Side-chain replacements in a minibinder against an addiction module antitoxin

How can a binder cover exposed hydrophobic side chains while accommodating the many negative charges around them? That is the problem posed by this mostly helical site on an addiction module antitoxin from Burkholderiaceae, where leucines and aromatic rings lie among glutamates.

Target sequence: MTPRPIIWAYEAREIFLEYLFFISEKDQGAAERLFEQVERSLEPVAYFPYSGRPGRVPGTREIVSHPNYIAIYEVHDDFIEVVDFTHAKKLYPPSE

Starting binder, 93 residues: SRENELKRLFRRLLQNILDRIEDGSDESGEDLLNELQAIVEEYAPLILSPVFVRIIRTLINQVKADGTLTDAQIKSFIKKAIKLLKVWAAPKQ

The two are predicted to dock like this:
């Protein structure tokens, strides 16, 4: 079985870089762990594209990449596209 | 230390690319990205953790493979990547 490559849309990549920068300024080990957790979370999606749950936006799916972050992706015939990367509380804000 | 000297050189080379982008050079984003990649490949394994080297390699390769990016988008990536690399390569006291 050949995994589909994971491709990051421009906007999602920019957001991810900003989180890496912010975290790296405070704790380089935490930045390393975030990247590894994101890689690990997306590995099953490359083999099983529908393993994430249906996303809030129609046509997308979601996978929890880190306790605080969610990757939002689209399934294409030849690749998986990460279209957004966002803080879990921003996507699912706590109720008042 | 020799490692700190390499970090300072690496940061200086990166800053030179950043300065050219900010000064409005008409160099293409693709050419500047190739230059960034060459600097990263020569120096990053000597001074950054293996995880950080993998991160930056992965991101550069993704941008190079993405045929849909504009010149401005490639330059925006380069600026953000340099900012991050400079944090990772800060000399130790």

All structures and binding outcomes here are computed predictions, and none has been measured. Each variant is made from and compared with the current lead, initially the starting binder.

Problem: Does changing binder Phe52 to His hurt binding?

Solution: No, predicted binding is essentially unchanged, and the current lead stays. In helix 3, phenylalanine rests against target Gln28, Ala31 and Glu32. Histidine gives up Ala31 but adds a hydrogen bond to Glu32, apparently an even trade.

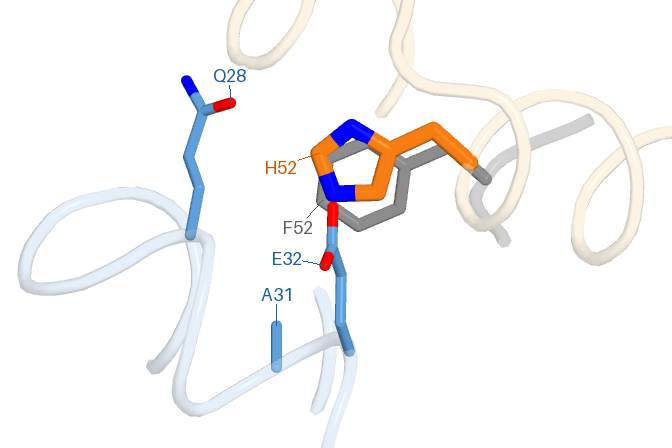
Phe52 to His beside target Gln28, Ala31 and Glu32, with the old side chain gray, the new one orange and target residues blue. In every panel, a dashed line is a polar contact in that particular model; the text counts only contacts that most of the models share.

Problem: Characterise the effect of binder Gln73 to Trp.

Solution: Strongly unfavourable in the prediction, so Gln73 stays. Both side chains meet target Tyr10 from helix 4, and tryptophan adds a hydrogen bond to target Glu14. However, binder Val63 and Asp66 lose target Arg13, and binder Leu69 loses Tyr10. The bulky ring probably unsettles its neighbours.

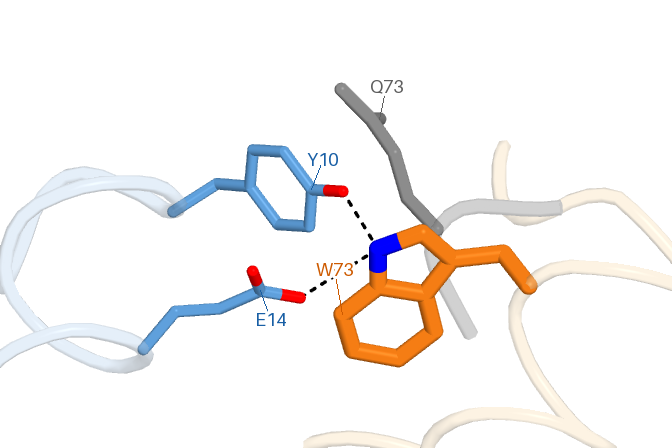
Gln73 to Trp, with target Tyr10 and Glu14.

Problem: What does binder Gln73 to Glu do to affinity?

Solution: Nothing meaningful; predicted affinity holds steady, and the replacement is dropped. Glutamate has nearly glutamine's shape and keeps the contact with target Tyr10, suggesting that size matters more than charge here.

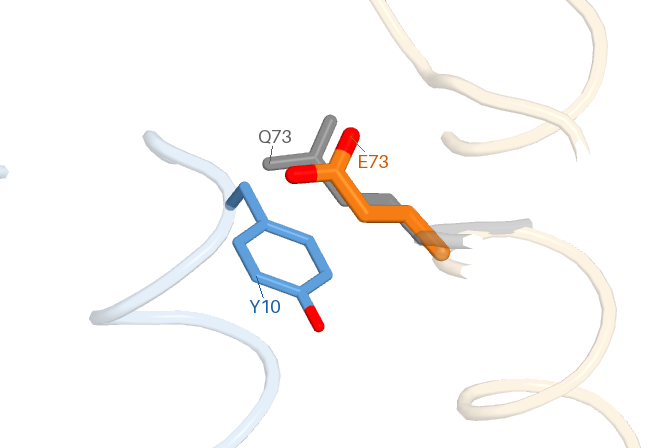
Gln73 to Glu, with target Tyr10.

Problem: Could Ser76 to Lys cost the binder some grip?

Solution: No, the modelled grip stays as before, and Ser76 remains. This helix 4 serine hydrogen bonds to target Tyr10 and Glu14. Lysine instead lies against Glu14 and forms a salt bridge with it, which may offset the lost bonds.

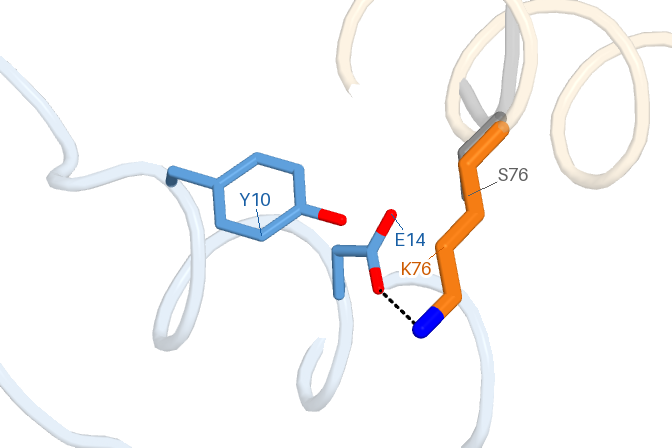
Ser76 to Lys, with target Tyr10 and Glu14.

Problem: What is the likely effect of binder Arg54 to Gln?

Solution: No real change is predicted, so Arg54 stays. Arginine in helix 3 forms salt bridges with target Glu36 and Glu39, whereas glutamine makes no lasting contact. Ion pairs exposed to water often contribute little, which may apply here.

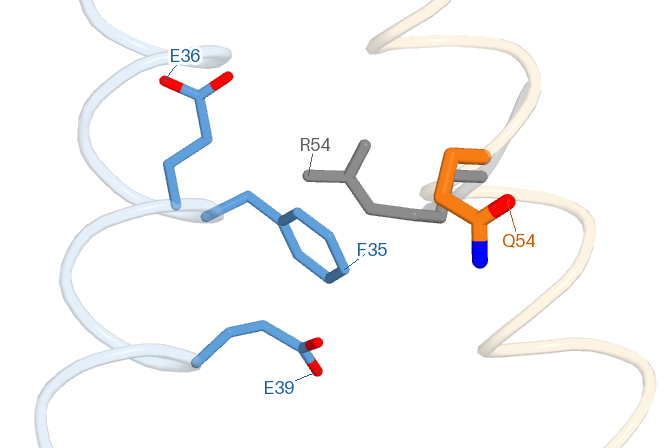
Arg54 to Gln, with target Phe35, Glu36 and Glu39.

Problem: Before binder Lys83 to Tyr goes on the order sheet, does it hurt binding?

Solution: No, it is computed to be essentially neutral, and is set aside. Either side chain touches target Phe21 from helix 4, while binder Phe77 loses target Arg13. An aromatic ring seems to offer no net advantage over lysine's hydrocarbon stem.

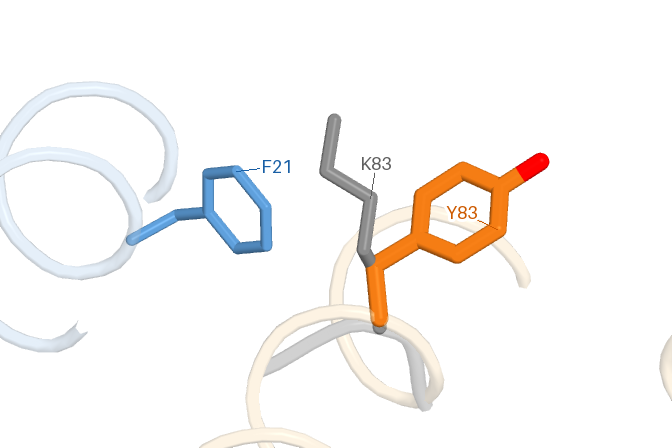
Lys83 to Tyr, with target Phe21.

Problem: Does binder Val87 to Phe hurt binding?

Solution: Yes, predicted binding suffers greatly, and Val87 stays. Valine in helix 4 fits against target Phe21, Ser24 and Glu25, with a backbone hydrogen bond to Gln28. Phenylalanine keeps only Ser24 and Glu25. Despite new contacts elsewhere, the ring appears too large for this spot.

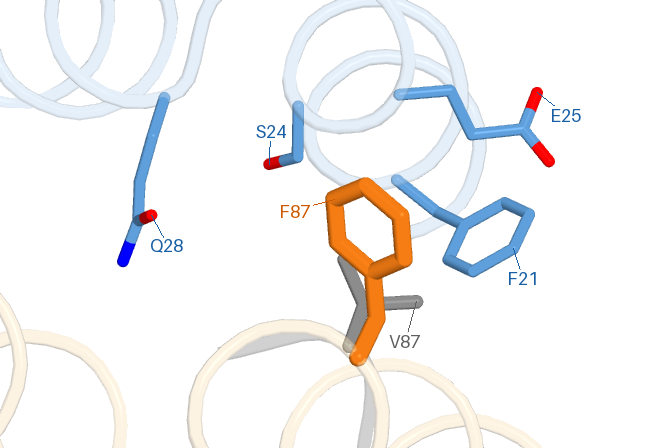
Val87 to Phe, with target Phe21, Ser24, Glu25 and Gln28.

Problem: Characterise the effect of binder Val63 to Ile.

Solution: Neutral: modelled binding is unaltered, as is the current lead. Both residues lean on target Arg13 from helix 3. Binder Gln62 gains a hydrogen bond to Arg13, perhaps balancing the contacts that binder Phe77 and Lys83 lose with target Arg13 and Phe21, respectively.

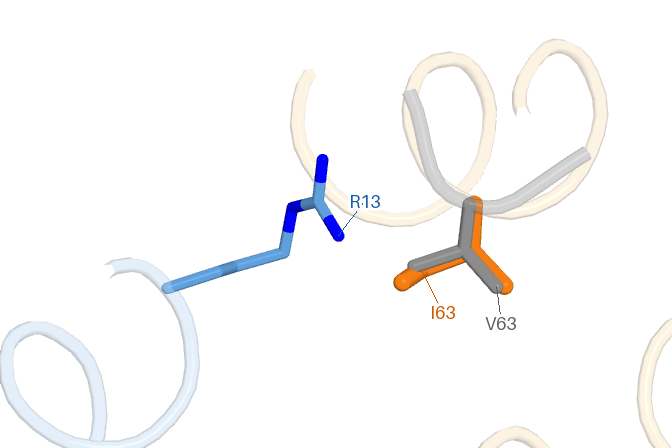
Val63 to Ile, with target Arg13.

Problem: What does binder Ala90 to Arg do to affinity?

Solution: It raises predicted affinity, and this variant becomes the current lead. The loop alanine has no consistent partner, while the long, positive arginine reaches target Glu25. Their salt bridge plausibly explains the gain.

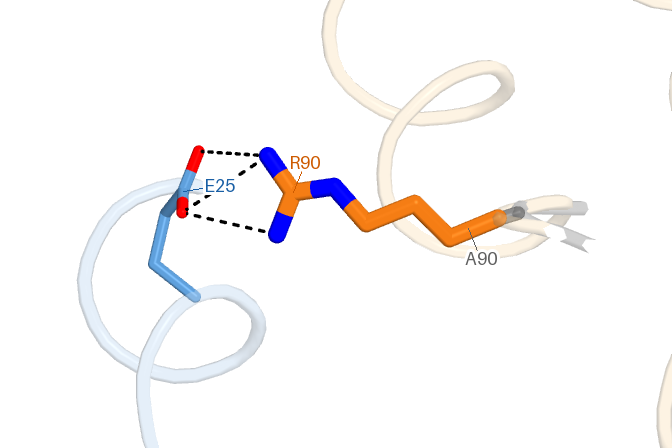
Ala90 to Arg, with target Glu25.

Problem: Could Trp88 to Leu loosen the binder's grip?

Solution: No, the expected grip is much the same, and Trp88 is retained in helix 4. Leucine cannot make tryptophan's hydrogen bond to target Ser24 and touches Gln28 instead. Binder Arg90 loses its salt bridge, but binder Gln62 gains contacts along target Ile6, Ile7 and Trp8, possibly compensating.

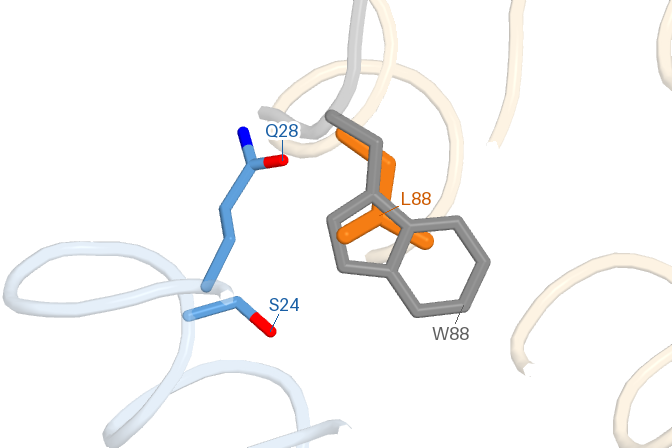
Trp88 to Leu, with target Ser24 and Gln28.

Problem: What is the likely effect of binder Lys83 to Ala?

Solution: Likely no real change in predicted binding, so Lys83 stays. In the current lead, lysine only grazes target Phe21, and even alanine can sit against that ring. Together with the tyrosine variant, this suggests a tolerant position.

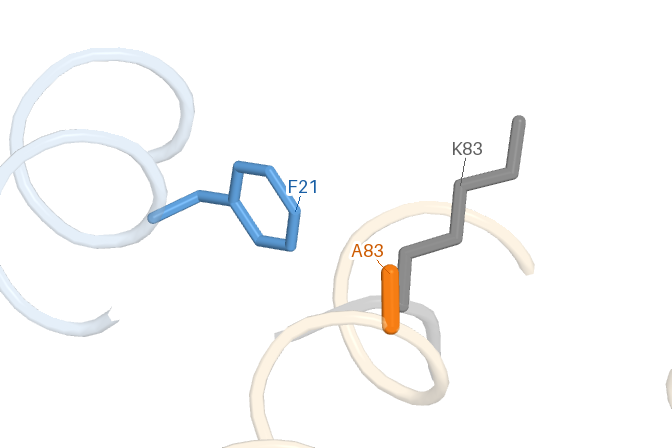
Lys83 to Ala, with target Phe21.

Problem: Before ordering a binder with Val51 to Asn and Leu84 to Tyr, should one expect binding to suffer?

Solution: Yes, computed binding is far worse, and neither is kept. In helix 3, position 51 trades contact with target Glu32 for a hydrogen bond to Glu36. In helix 4, tyrosine keeps target Leu20 and Phe21 and adds Ser24, but binder Val87 loses Phe21 and binder Trp88 loses its bond to Ser24. Crowding by tyrosine is plausible, though neither replacement is tested alone.

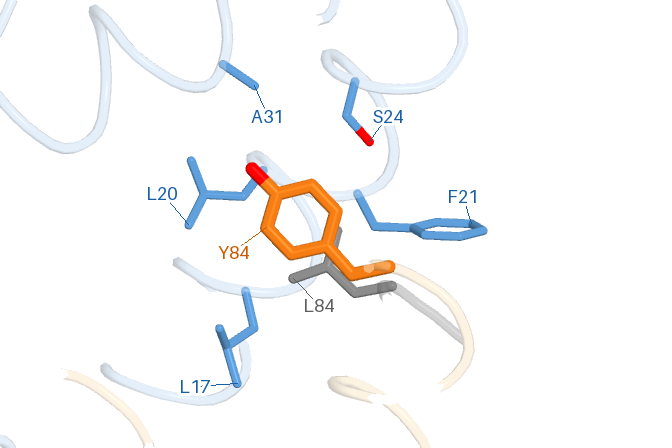
Leu84 to Tyr, with target Leu17, Leu20, Phe21, Ser24 and Ala31.

Problem: Do binder Val51 to Lys and Leu84 to Ile together hurt binding?

Solution: No, they are predicted to help, and both enter the current lead. Lysine keeps target Glu32 and adds a salt bridge to Glu36. Isoleucine keeps target Leu20 and Phe21 and adds Leu17. Binder Thr58 and Leu59 also gain target Phe35, although Leu59 leaves Arg13. Charge pairing, better hydrophobic fit or both could be responsible.

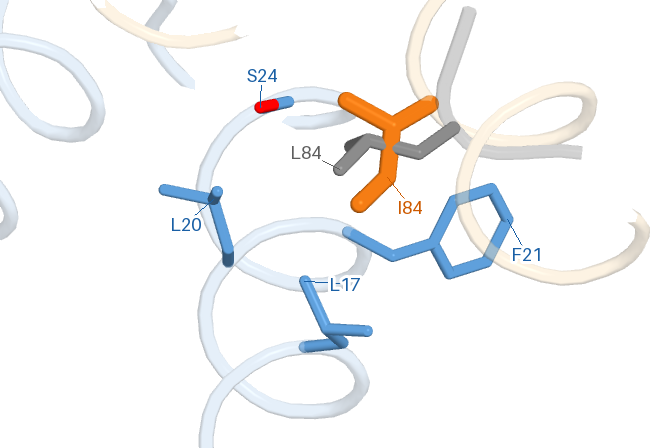
Leu84 to Ile, with target Leu17, Leu20, Phe21 and Ser24.

Problem: Characterise the effect of binder Phe52 to Ala.

Solution: Favourable: predicted binding improves, and Ala52 joins the current lead. Alanine only brushes target Gln28 and Glu32, where the ring lay. Binder Arg54, Ile55 and Trp88 gain contacts with target Glu36, Glu32 and Gln28, respectively, although binder Val87 loses its backbone hydrogen bond. Removing bulk may let the neighbours settle closer, which histidine's ring might not allow to the same degree.

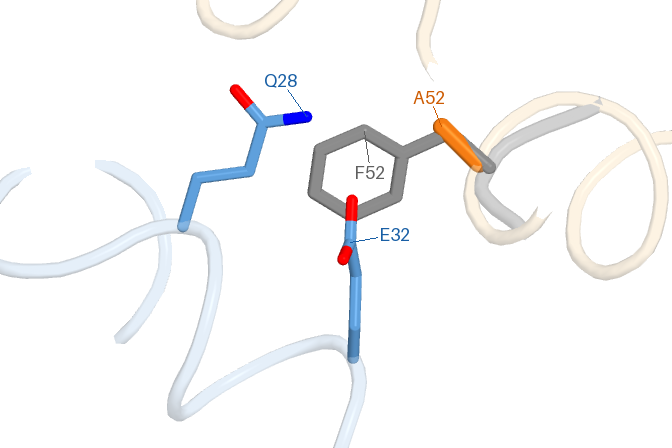
Phe52 to Ala, with target Gln28 and Glu32.

Problem: What does binder Leu59 to Gly do to affinity?

Solution: It lowers predicted affinity, so Leu59 stays. Leucine in helix 3 spans target Leu17 and Phe35, and glycine holds neither. It probably leaves hydrophobic surface uncovered and may also destabilise the helix.

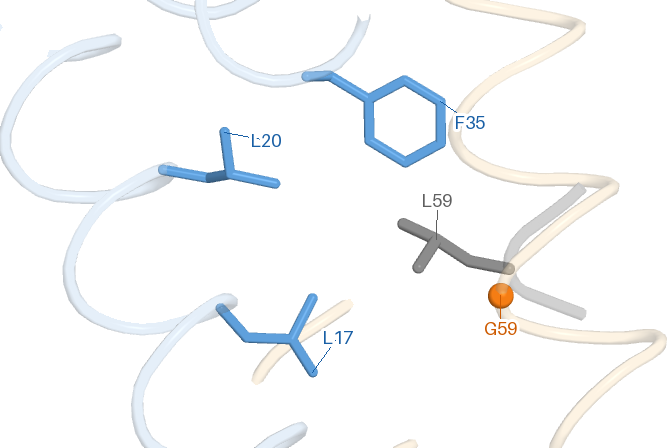
Leu59 to Gly, with target Leu17, Leu20 and Phe35.

Problem: Could Val63 to Tyr with Lys80 to Gln cost the binder some grip?

Solution: Yes, the modelled grip loosens, and both are dropped. Tyrosine meets target Arg13 as valine does. In helix 4, lysine forms salt bridges with target Glu14 and Glu18. Glutamine still touches Glu14 and Leu17 and hydrogen bonds to the Glu14 backbone, but loses the bridges. The missing charge is a reasonable suspect, though tyrosine may contribute.

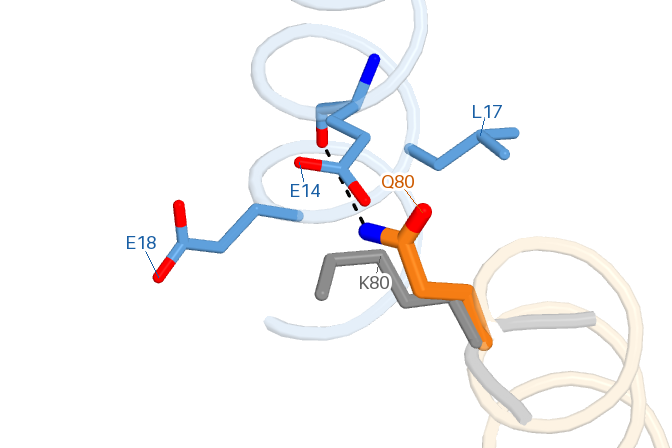
Lys80 to Gln, with target Glu14, Leu17 and Glu18.

The best design carries Val51 to Lys, Phe52 to Ala, Leu84 to Ile and Ala90 to Arg. It is predicted to bind far better than the start, with a confidently modelled interface.

Final sequence: SRENELKRLFRRLLQNILDRIEDGSDESGEDLLNELQAIVEEYAPLILSPKAVRIIRTLINQVKADGTLTDAQIKSFIKKAIKILKVWARPKQ

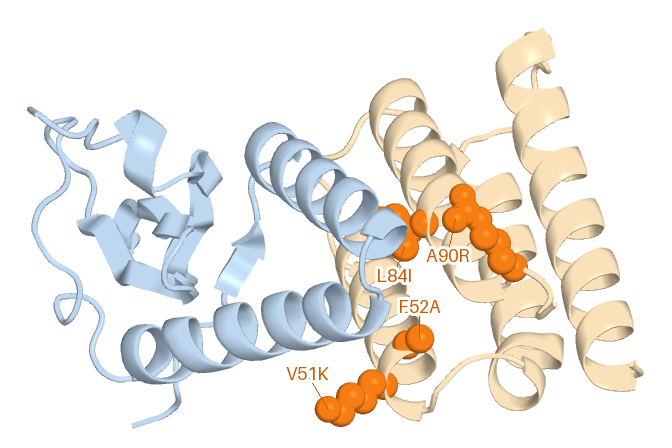
The final complex, with the target pale blue, the binder pale orange and side chains that differ from the start as orange spheres.

The predictions favour a binder whose helices 3 and 4 cover target Leu17, Leu20, Phe21 and Phe35 with hydrophobic side chains, here Ile55, Leu59, Phe77, Ile84 and Val87, alongside a small residue at binder position 52. Around this patch they favour positive charges facing glutamates, as at binder Lys51 and Lys80, though neither is tested alone. Binder Arg90 also helps when introduced, but its salt bridge does not persist in the final model. Binder positions 54, 76 and 83 tolerate the replacements tried. The predictions advise against large rings at binder positions 73 and 87, and possibly 84, and against stripping the side chain from position 59.